User: A lysine juts from a helix of the YlxR family protein from Bacillota, in the middle of the site that a nanobody is designed to cover. These are the sequences, each numbered sequentially, without antibody numbering.

Target: MKKPVVRTCIACRQEKEKKQMLRIVRDKDGNIKLDFTGKASGRGAYICDDPACIEKCVRHKLIGRALNAPVSDEVYEYIAKEYAKSKN

Starting nanobody: DVQLVESGGGLVQAGGSLGLSCAASGTIFNTDDMGWYRQAPGKQREMVATSINEDISDYADSAKGRFTISRDNAKNTVYLQMNSLKPEDTAVYYCNYEKYGGLFRRRQYWGQGTQVTVSS

Here is the predicted structure of the unmutated complex.
Amino acid sequence: MKKPVVRTCIACRQEKEKKQMLRIVRDKDGNIKLDFTGKASGRGAYICDDPACIEKCVRHKLIGRALNAPVSDEVYEYIAKEYAKSKN
Amino acid sequence: DVQLVESGGGLVQAGGSLGLSCAASGTIFNTDDMGWYRQAPGKQREMVATSINEDISDYADSAKGRFTISRDNAKNTVYLQMNSLKPEDTAVYYCNYEKYGGLFRRRQYWGQGTQVTVSS
């Protein structure tokens, strides 16, 4: 294995291996969700698996910028709650 | 606690340029926000520019195209380059640092401000 697949976090801008990151995807119906499989169809954005990066993403609404799509406040609240739940 | 010290303010003619800097007493991380706010006499303090991370910055509409925020985390410093200055840019400029303090929590720190005066 010579070259891991890397992605840049939309919050902190660090490059990390894709498998160390959370993927946020906009599906073909326009819904924004966390993609725990890494295989969901649609345009994706990546965030470090780090609560500081999640908080910055929510505070500055970075998903809409990364996916070039409007994203409601309720979606950001959902993502923050799902992240917190996934860590318990 | 983090102390912030602004410098670079002063008197400048309209159309001129001025560079502000803000040194922080502690380590600055990309997960923290740093920014510049200003307050003119009789007005509320308003955001001018925020450095979200090393690649993404937000600007007030009044600043877009004229002002550039940058940060140097190795020097714990944030900068504001102000070009094409107008008399309406006259204000006290404050450095702001918003430190991550937990999910949905943050701590804010403010400098004492530096006066910028733009003469017509």
């Amino acid at each position: 294995m010579k070259k891991p697949v890397v992605r840049t976090c939309i919050a902190c801008r660090q490059e990390k291996e894709k498998k160390q990151m959370l993927r946020i995807v906009r599906d073909k119906d326009g819904n924004i969700k966390l993609d725990f499989t890494g295989k969901a169809s649609g345009r994706g954005a990546y965030i470090c698996d780090d609560p500081a990066c999640i908080e910055k993403c929510v505070r500055h609404k970075l998903i809409g910028r990364a996916l070039n799509a409007p994203v409601s406040d309720e979606v950001y609240e959902y993502i923050a709650k799902e992240y917190a739940k996934s860590k318990n | 606690d983090v102390q912030l010290v602004e410098s670079g303010g002063g008197l400048v003619q309209a159309g001129g340029s001025l560079g502000l800097s803000c040194a922080a007493s502690g380590t600055i991380f990309n997960t923290d926000d740093m920014g510049w706010y200003r307050q003119a006499p009789g007005k509320q303090r308003e955001m001018v520019a925020t450095s979200i991370n090393e690649d993404i910055s937000d600007y007030a509409d009044s600043a877009k195209g004229r002002f550039t925020i940058s940060r140097d985390n190795a020097k714990n410093t944030v900068y504001l380059q102000m070009n094409s200055l107008k008399p309406e840019d006259t204000a006290v400029y404050y450095c702001n640092y918003e430190k991550y303090g937990g999910l949905f929590r943050r701590r804010q720190y403010w400098g004492q401000g530096t006066q910028v005066t733009v003469s017509s």

How does the starting design sit?

Expert: Its CDR1 and CDR2 loops meet that lysine, the target's Lys56. CDR2 also reaches Arg13 and Arg65, while CDR3 lies along the helix bearing Glu55 and Arg59. All structures and effects described here come from computation, not from experiment.

User: What does Phe104Tyr do in the binder's CDR3?

Expert: It makes a better predicted binder and becomes the working design. Phenylalanine rests against the target's Ala80, whereas tyrosine only grazes Glu55, Glu77, Ala80 and Lys81. Its hydroxyl may suit these polar surroundings, but CDR1 also rearranges, with the binder's Thr31 replacing Asn30 in a backbone hydrogen bond to Lys56, so the cause is uncertain.

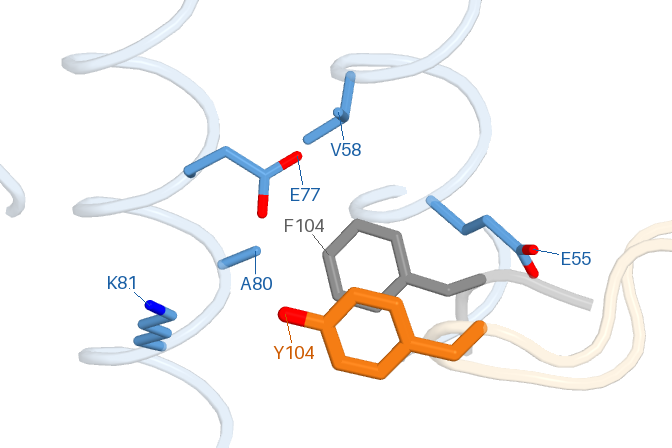
Phe104Tyr near the target's Glu55, Glu77, Ala80 and Lys81, with the old side chain gray, the new one orange and target residues blue. These views use one predicted model apiece and draw its polar contacts as dashes; the discussion ignores those that don't recur across predictions.

User: And Glu98Asn, in the same loop?

Expert: This variant is predicted to bind more weakly and is dropped. Glutamate forms a salt bridge with the target's Arg59, while the shorter, neutral asparagine makes no lasting contact. The binder's Tyr100 gains a hydrogen bond to Arg59, which apparently cannot replace the charge pair.

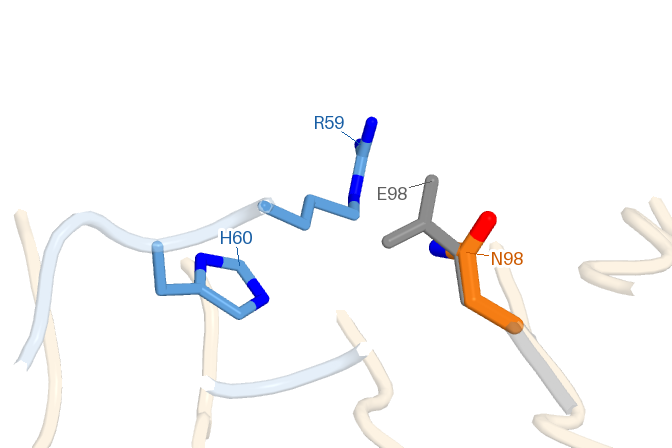
Glu98Asn beside the target's Arg59 and His60.

User: What about Ile52Pro in CDR2?

Expert: It is a far poorer predicted binder, so isoleucine stays. Ile52 lies against the target's His60, and its backbone hydrogen-bonds to Lys56. Proline's ring may distort that backbone, though the variant cannot be placed reliably enough to tell.

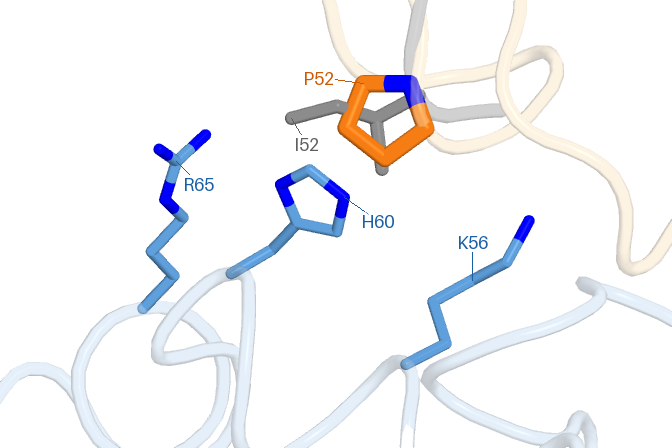
Ile52Pro with the target's Lys56, His60 and Arg65.

User: Next door, how does Asn53Asp fare?

Expert: The design is predicted to bind much more weakly, and the substitution is discarded. Asparagine hydrogen-bonds to the backbone of the target's Ala11 and leans on Arg13. Aspartate merely brushes Arg13, and the binder's Asp55 loses its salt bridge to that arginine. Aspartate lacks the amide's hydrogen donor and adds charge to an already acidic loop, either of which could matter.

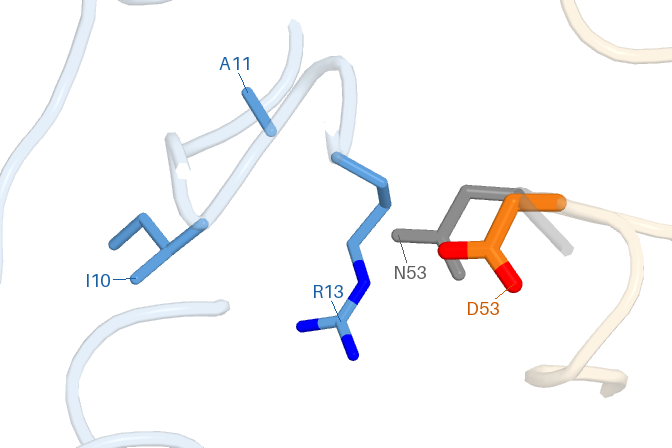
Asn53Asp near the target's Ile10, Ala11 and Arg13.

User: What happens with Thr31Ile in CDR1?

Expert: The result is a better predicted binder, and it joins Phe104Tyr in the working design. Threonine packs against the target's Cys12. Isoleucine keeps that contact and the backbone hydrogen bond to Lys56, and also nestles against Ala11, Ala52, Cys53 and Lys56. A larger, nonpolar side chain probably fills this patch of alanines and cysteines more fully. The binder's Arg106 also gains a salt bridge to Glu55.

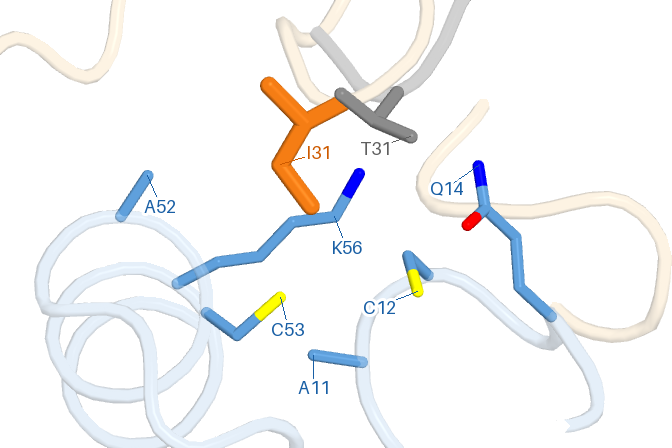
Thr31Ile among the target's Ala11, Cys12, Ala52, Cys53 and Lys56.

User: Does Ser57Thr in CDR2 change anything?

Expert: Predicted binding is about the same, so serine remains. Neither residue holds a consistent contact with the target, which probably leaves the extra methyl group little to do. Some CDR3 contacts shift without net effect.

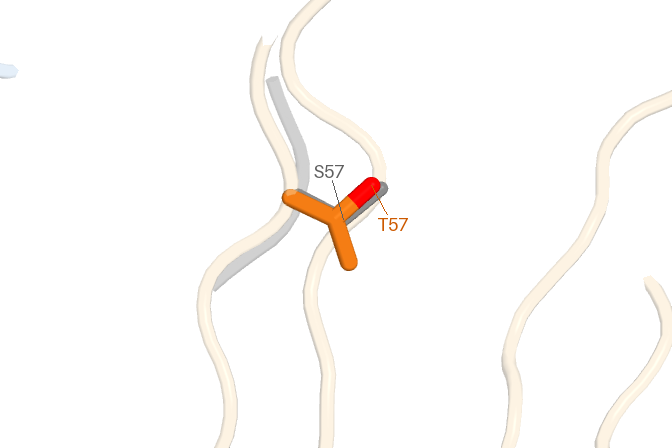
Ser57Thr, with no target residue close enough to draw.

User: What does Leu103Arg do in CDR3?

Expert: It is predicted to bind about as tightly and is not adopted. Leucine lies against the target's Ile54, Glu55, Tyr83 and Ala84, while arginine settles on nothing. The binder's Gly101 gains a backbone hydrogen bond to Glu55 as Tyr104 and Arg106 let go of it, so the loop may compensate by rearranging.

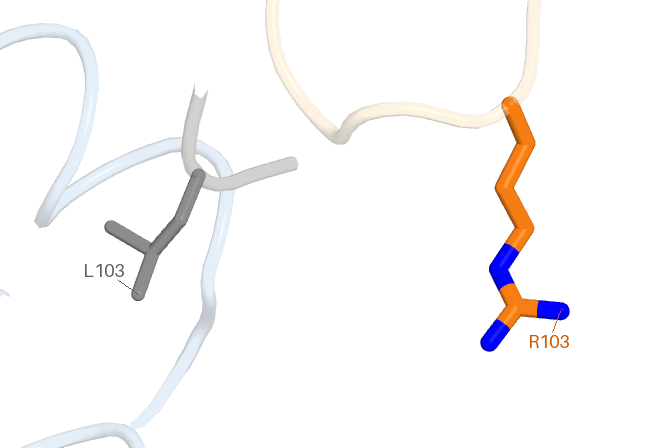
Leu103Arg, with the old binder laid onto the new pose and no target residue near enough to show.

User: And its neighbour, with Gly102Lys?

Expert: Predicted binding is essentially unchanged, and glycine is retained. Glycine just skims the target's Pro51 and Glu55, and lysine finds no regular partner despite the nearby acid. The binder's Arg107 gains a salt bridge to Glu55 while Leu103 loses some packing, changes that may offset each other.

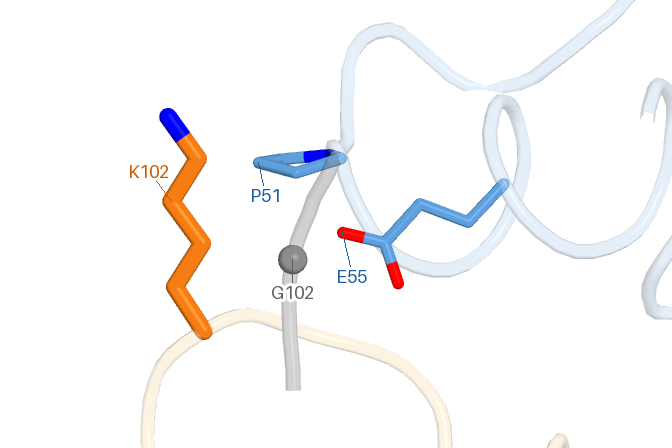
Gly102Lys near the target's Pro51 and Glu55.

User: Back in CDR1, what comes of Asp32Thr?

Expert: A much poorer predicted binder, which is set aside. Both residues make only glancing contact with the target's Lys56, but the binder's adjacent Ile31 loses its packing on Cys12 and Cys53 and its backbone hydrogen bond to Lys56. Aspartate may therefore shape the loop, or help through its charge near the lysine.

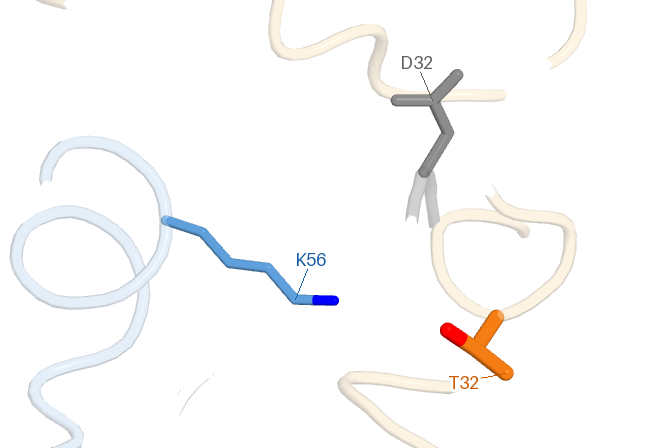
Asp32Thr by the target's Lys56, with the old binder laid onto the new pose.

User: How about Asp33Glu, which keeps the charge?

Expert: It is predicted to bind more weakly, so aspartate stays. Asp33 forms a salt bridge with the target's Lys56 and both hydrogen-bonds to and packs against His60. Glutamate preserves the His60 contacts but loses the salt bridge. One more methylene seems to carry the charge out of position.

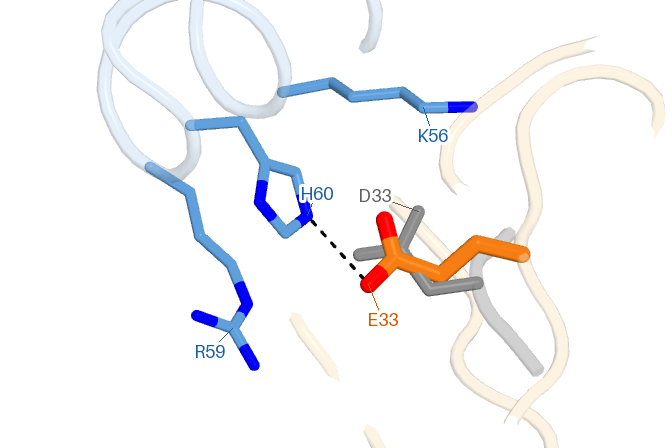
Asp33Glu facing the target's Lys56, Arg59 and His60.

User: What is the effect of Tyr100Trp in CDR3?

Expert: This step gives a far poorer predicted binder and is not kept. Tyrosine lies across the target's Ala52, Glu55, Lys56 and Arg59 and hydrogen-bonds to His60. Tryptophan still meets Glu55, Lys56 and Arg59 but loses Ala52 and the hydrogen bond. The site appears to suit a narrower ring tipped with a hydroxyl.

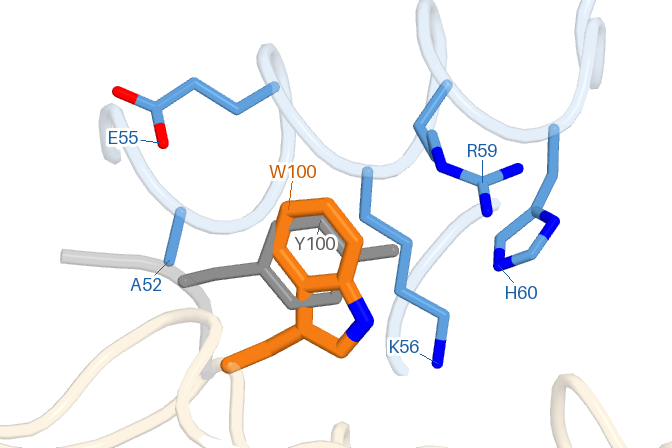
Tyr100Trp against the target's Ala52, Glu55, Lys56, Arg59 and His60.

User: What if CDR2 takes Ile52His?

Expert: The variant is predicted to bind far more weakly, and isoleucine again remains. Histidine keeps the backbone hydrogen bond to the target's Lys56 and packs against Lys56 and His60, but the binder's Asp33 loses its hold on His60. The polar ring may disturb that neighbouring pair. Together with proline, this suggests that isoleucine's particular shape matters here.

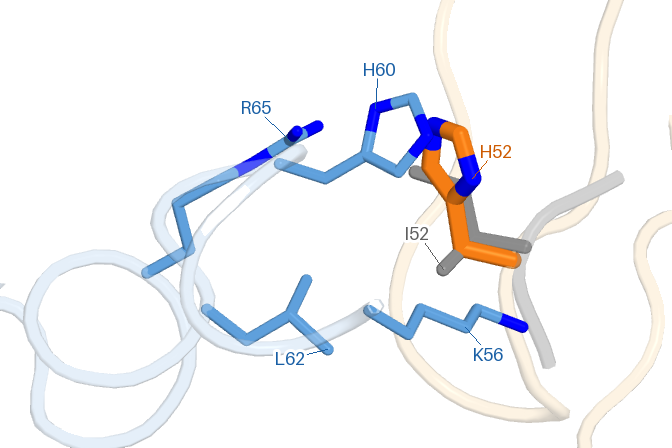
Ile52His with the target's Lys56, His60, Leu62 and Arg65.

User: And Asp33His in CDR1?

Expert: It is a much poorer predicted binder and is rejected. No trustworthy pose emerges, so its contacts are unknown. Histidine removes the charge that pairs with the target's Lys56 and adds bulk. As with glutamate, the likely lesson is that this position needs a short acid.

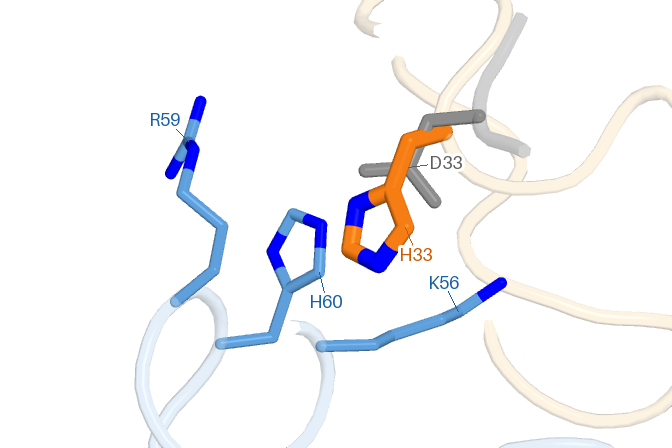
Asp33His near the target's Lys56, Arg59 and His60, with the variant laid onto the earlier design's pose.

User: How does Leu103His do in CDR3?

Expert: It is neither a better nor a poorer predicted binder to any clear degree, so leucine stays. Like arginine, histidine gives up leucine's contacts with the target's Ile54, Glu55, Tyr83 and Ala84, and the loop rearranges similarly around Glu55. That packing seems dispensable.

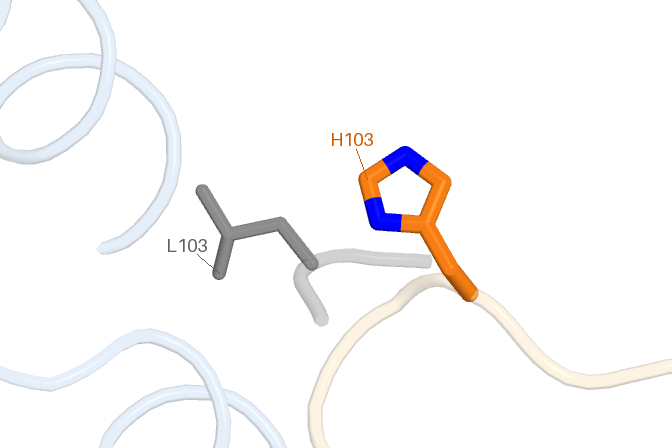
Leu103His, with the old binder laid onto the new pose and no target residue within drawing range.

User: What about Arg106Phe, further along that loop?

Expert: With phenylalanine the design is predicted to bind more weakly, so arginine is kept. Arg106 packs against the target's Glu55 and Arg59 and forms a salt bridge with Glu55. Phenylalanine keeps only the Arg59 packing, and the binder's Tyr104 loses its backbone hydrogen bond to Glu55. The salt bridge apparently outweighs any repulsion between the two arginines.

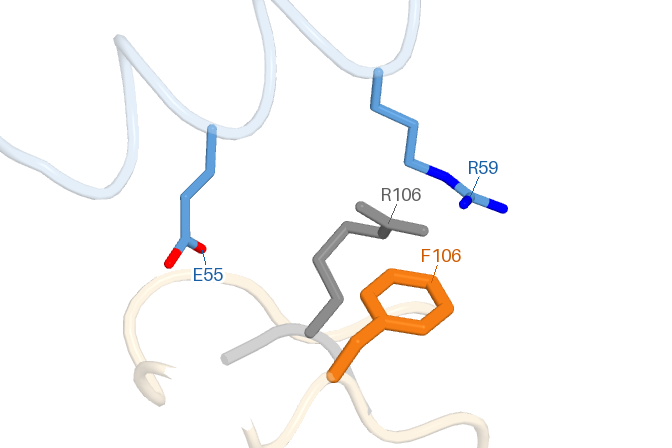
Arg106Phe beside the target's Glu55 and Arg59.

User: And Gly101Leu, also in CDR3?

Expert: This one is predicted to bind more tightly and enters the working design. Neither glycine nor leucine stays in contact with the target, and the binder's Glu98 even loses some packing against Arg59. Replacing a flexible glycine might steady the loop, but the contacts do not explain the gain.

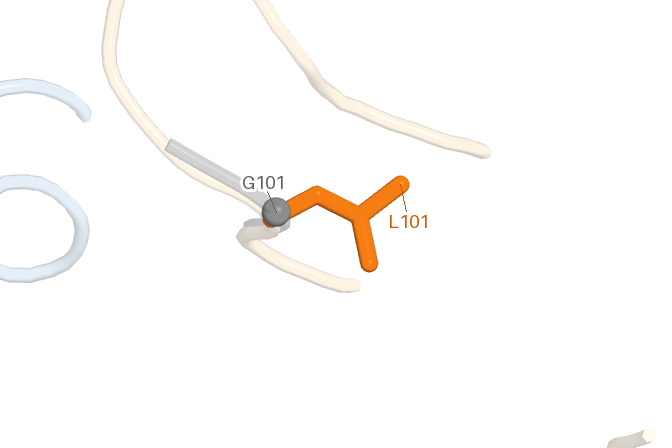
Gly101Leu, with no target residue close enough to appear.

User: Which design comes out best overall?

Expert: The one carrying Thr31Ile + Gly101Leu + Phe104Tyr. It is a far better predicted binder than the start, and its interface is modelled with confidence.

Final nanobody: DVQLVESGGGLVQAGGSLGLSCAASGTIFNIDDMGWYRQAPGKQREMVATSINEDISDYADSAKGRFTISRDNAKNTVYLQMNSLKPEDTAVYYCNYEKYLGLYRRRQYWGQGTQVTVSS

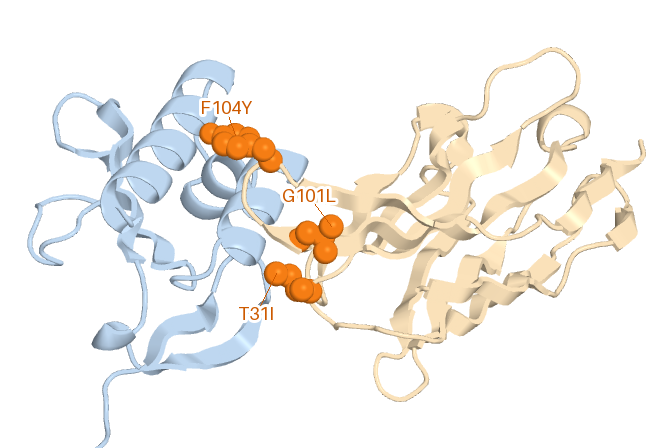
The whole final complex, with the target pale blue, the binder pale orange and side chains that differ from the start as orange spheres.

User: What does this target want from a binder?

Expert: The predictions favor a close fit around the target's Lys56 and His60. On the binder, that means a short acid at position 33, isoleucine at 52 and tyrosine at 100. Beside them, nonpolar Ile31 covers the target's Cys12, Ala52 and Cys53, and Asp32 seems to support it.

They also favor matched charges, with the binder's Glu98 opposite Arg59 and its Arg106 opposite Glu55. Its Asp55 and Asp58 pair with Arg13 and Arg65, though neither is varied here. Neutral asparagine is preferred to aspartate at binder position 53, and Leu101 and Tyr104 help for less certain reasons. Positions 57, 102 and 103 tolerate the substitutions tried, without gain.

The changes to avoid are larger side chains at 33 or 100, proline or histidine at 52, an acid at 53, and removing the charge at 32, 98 or 106.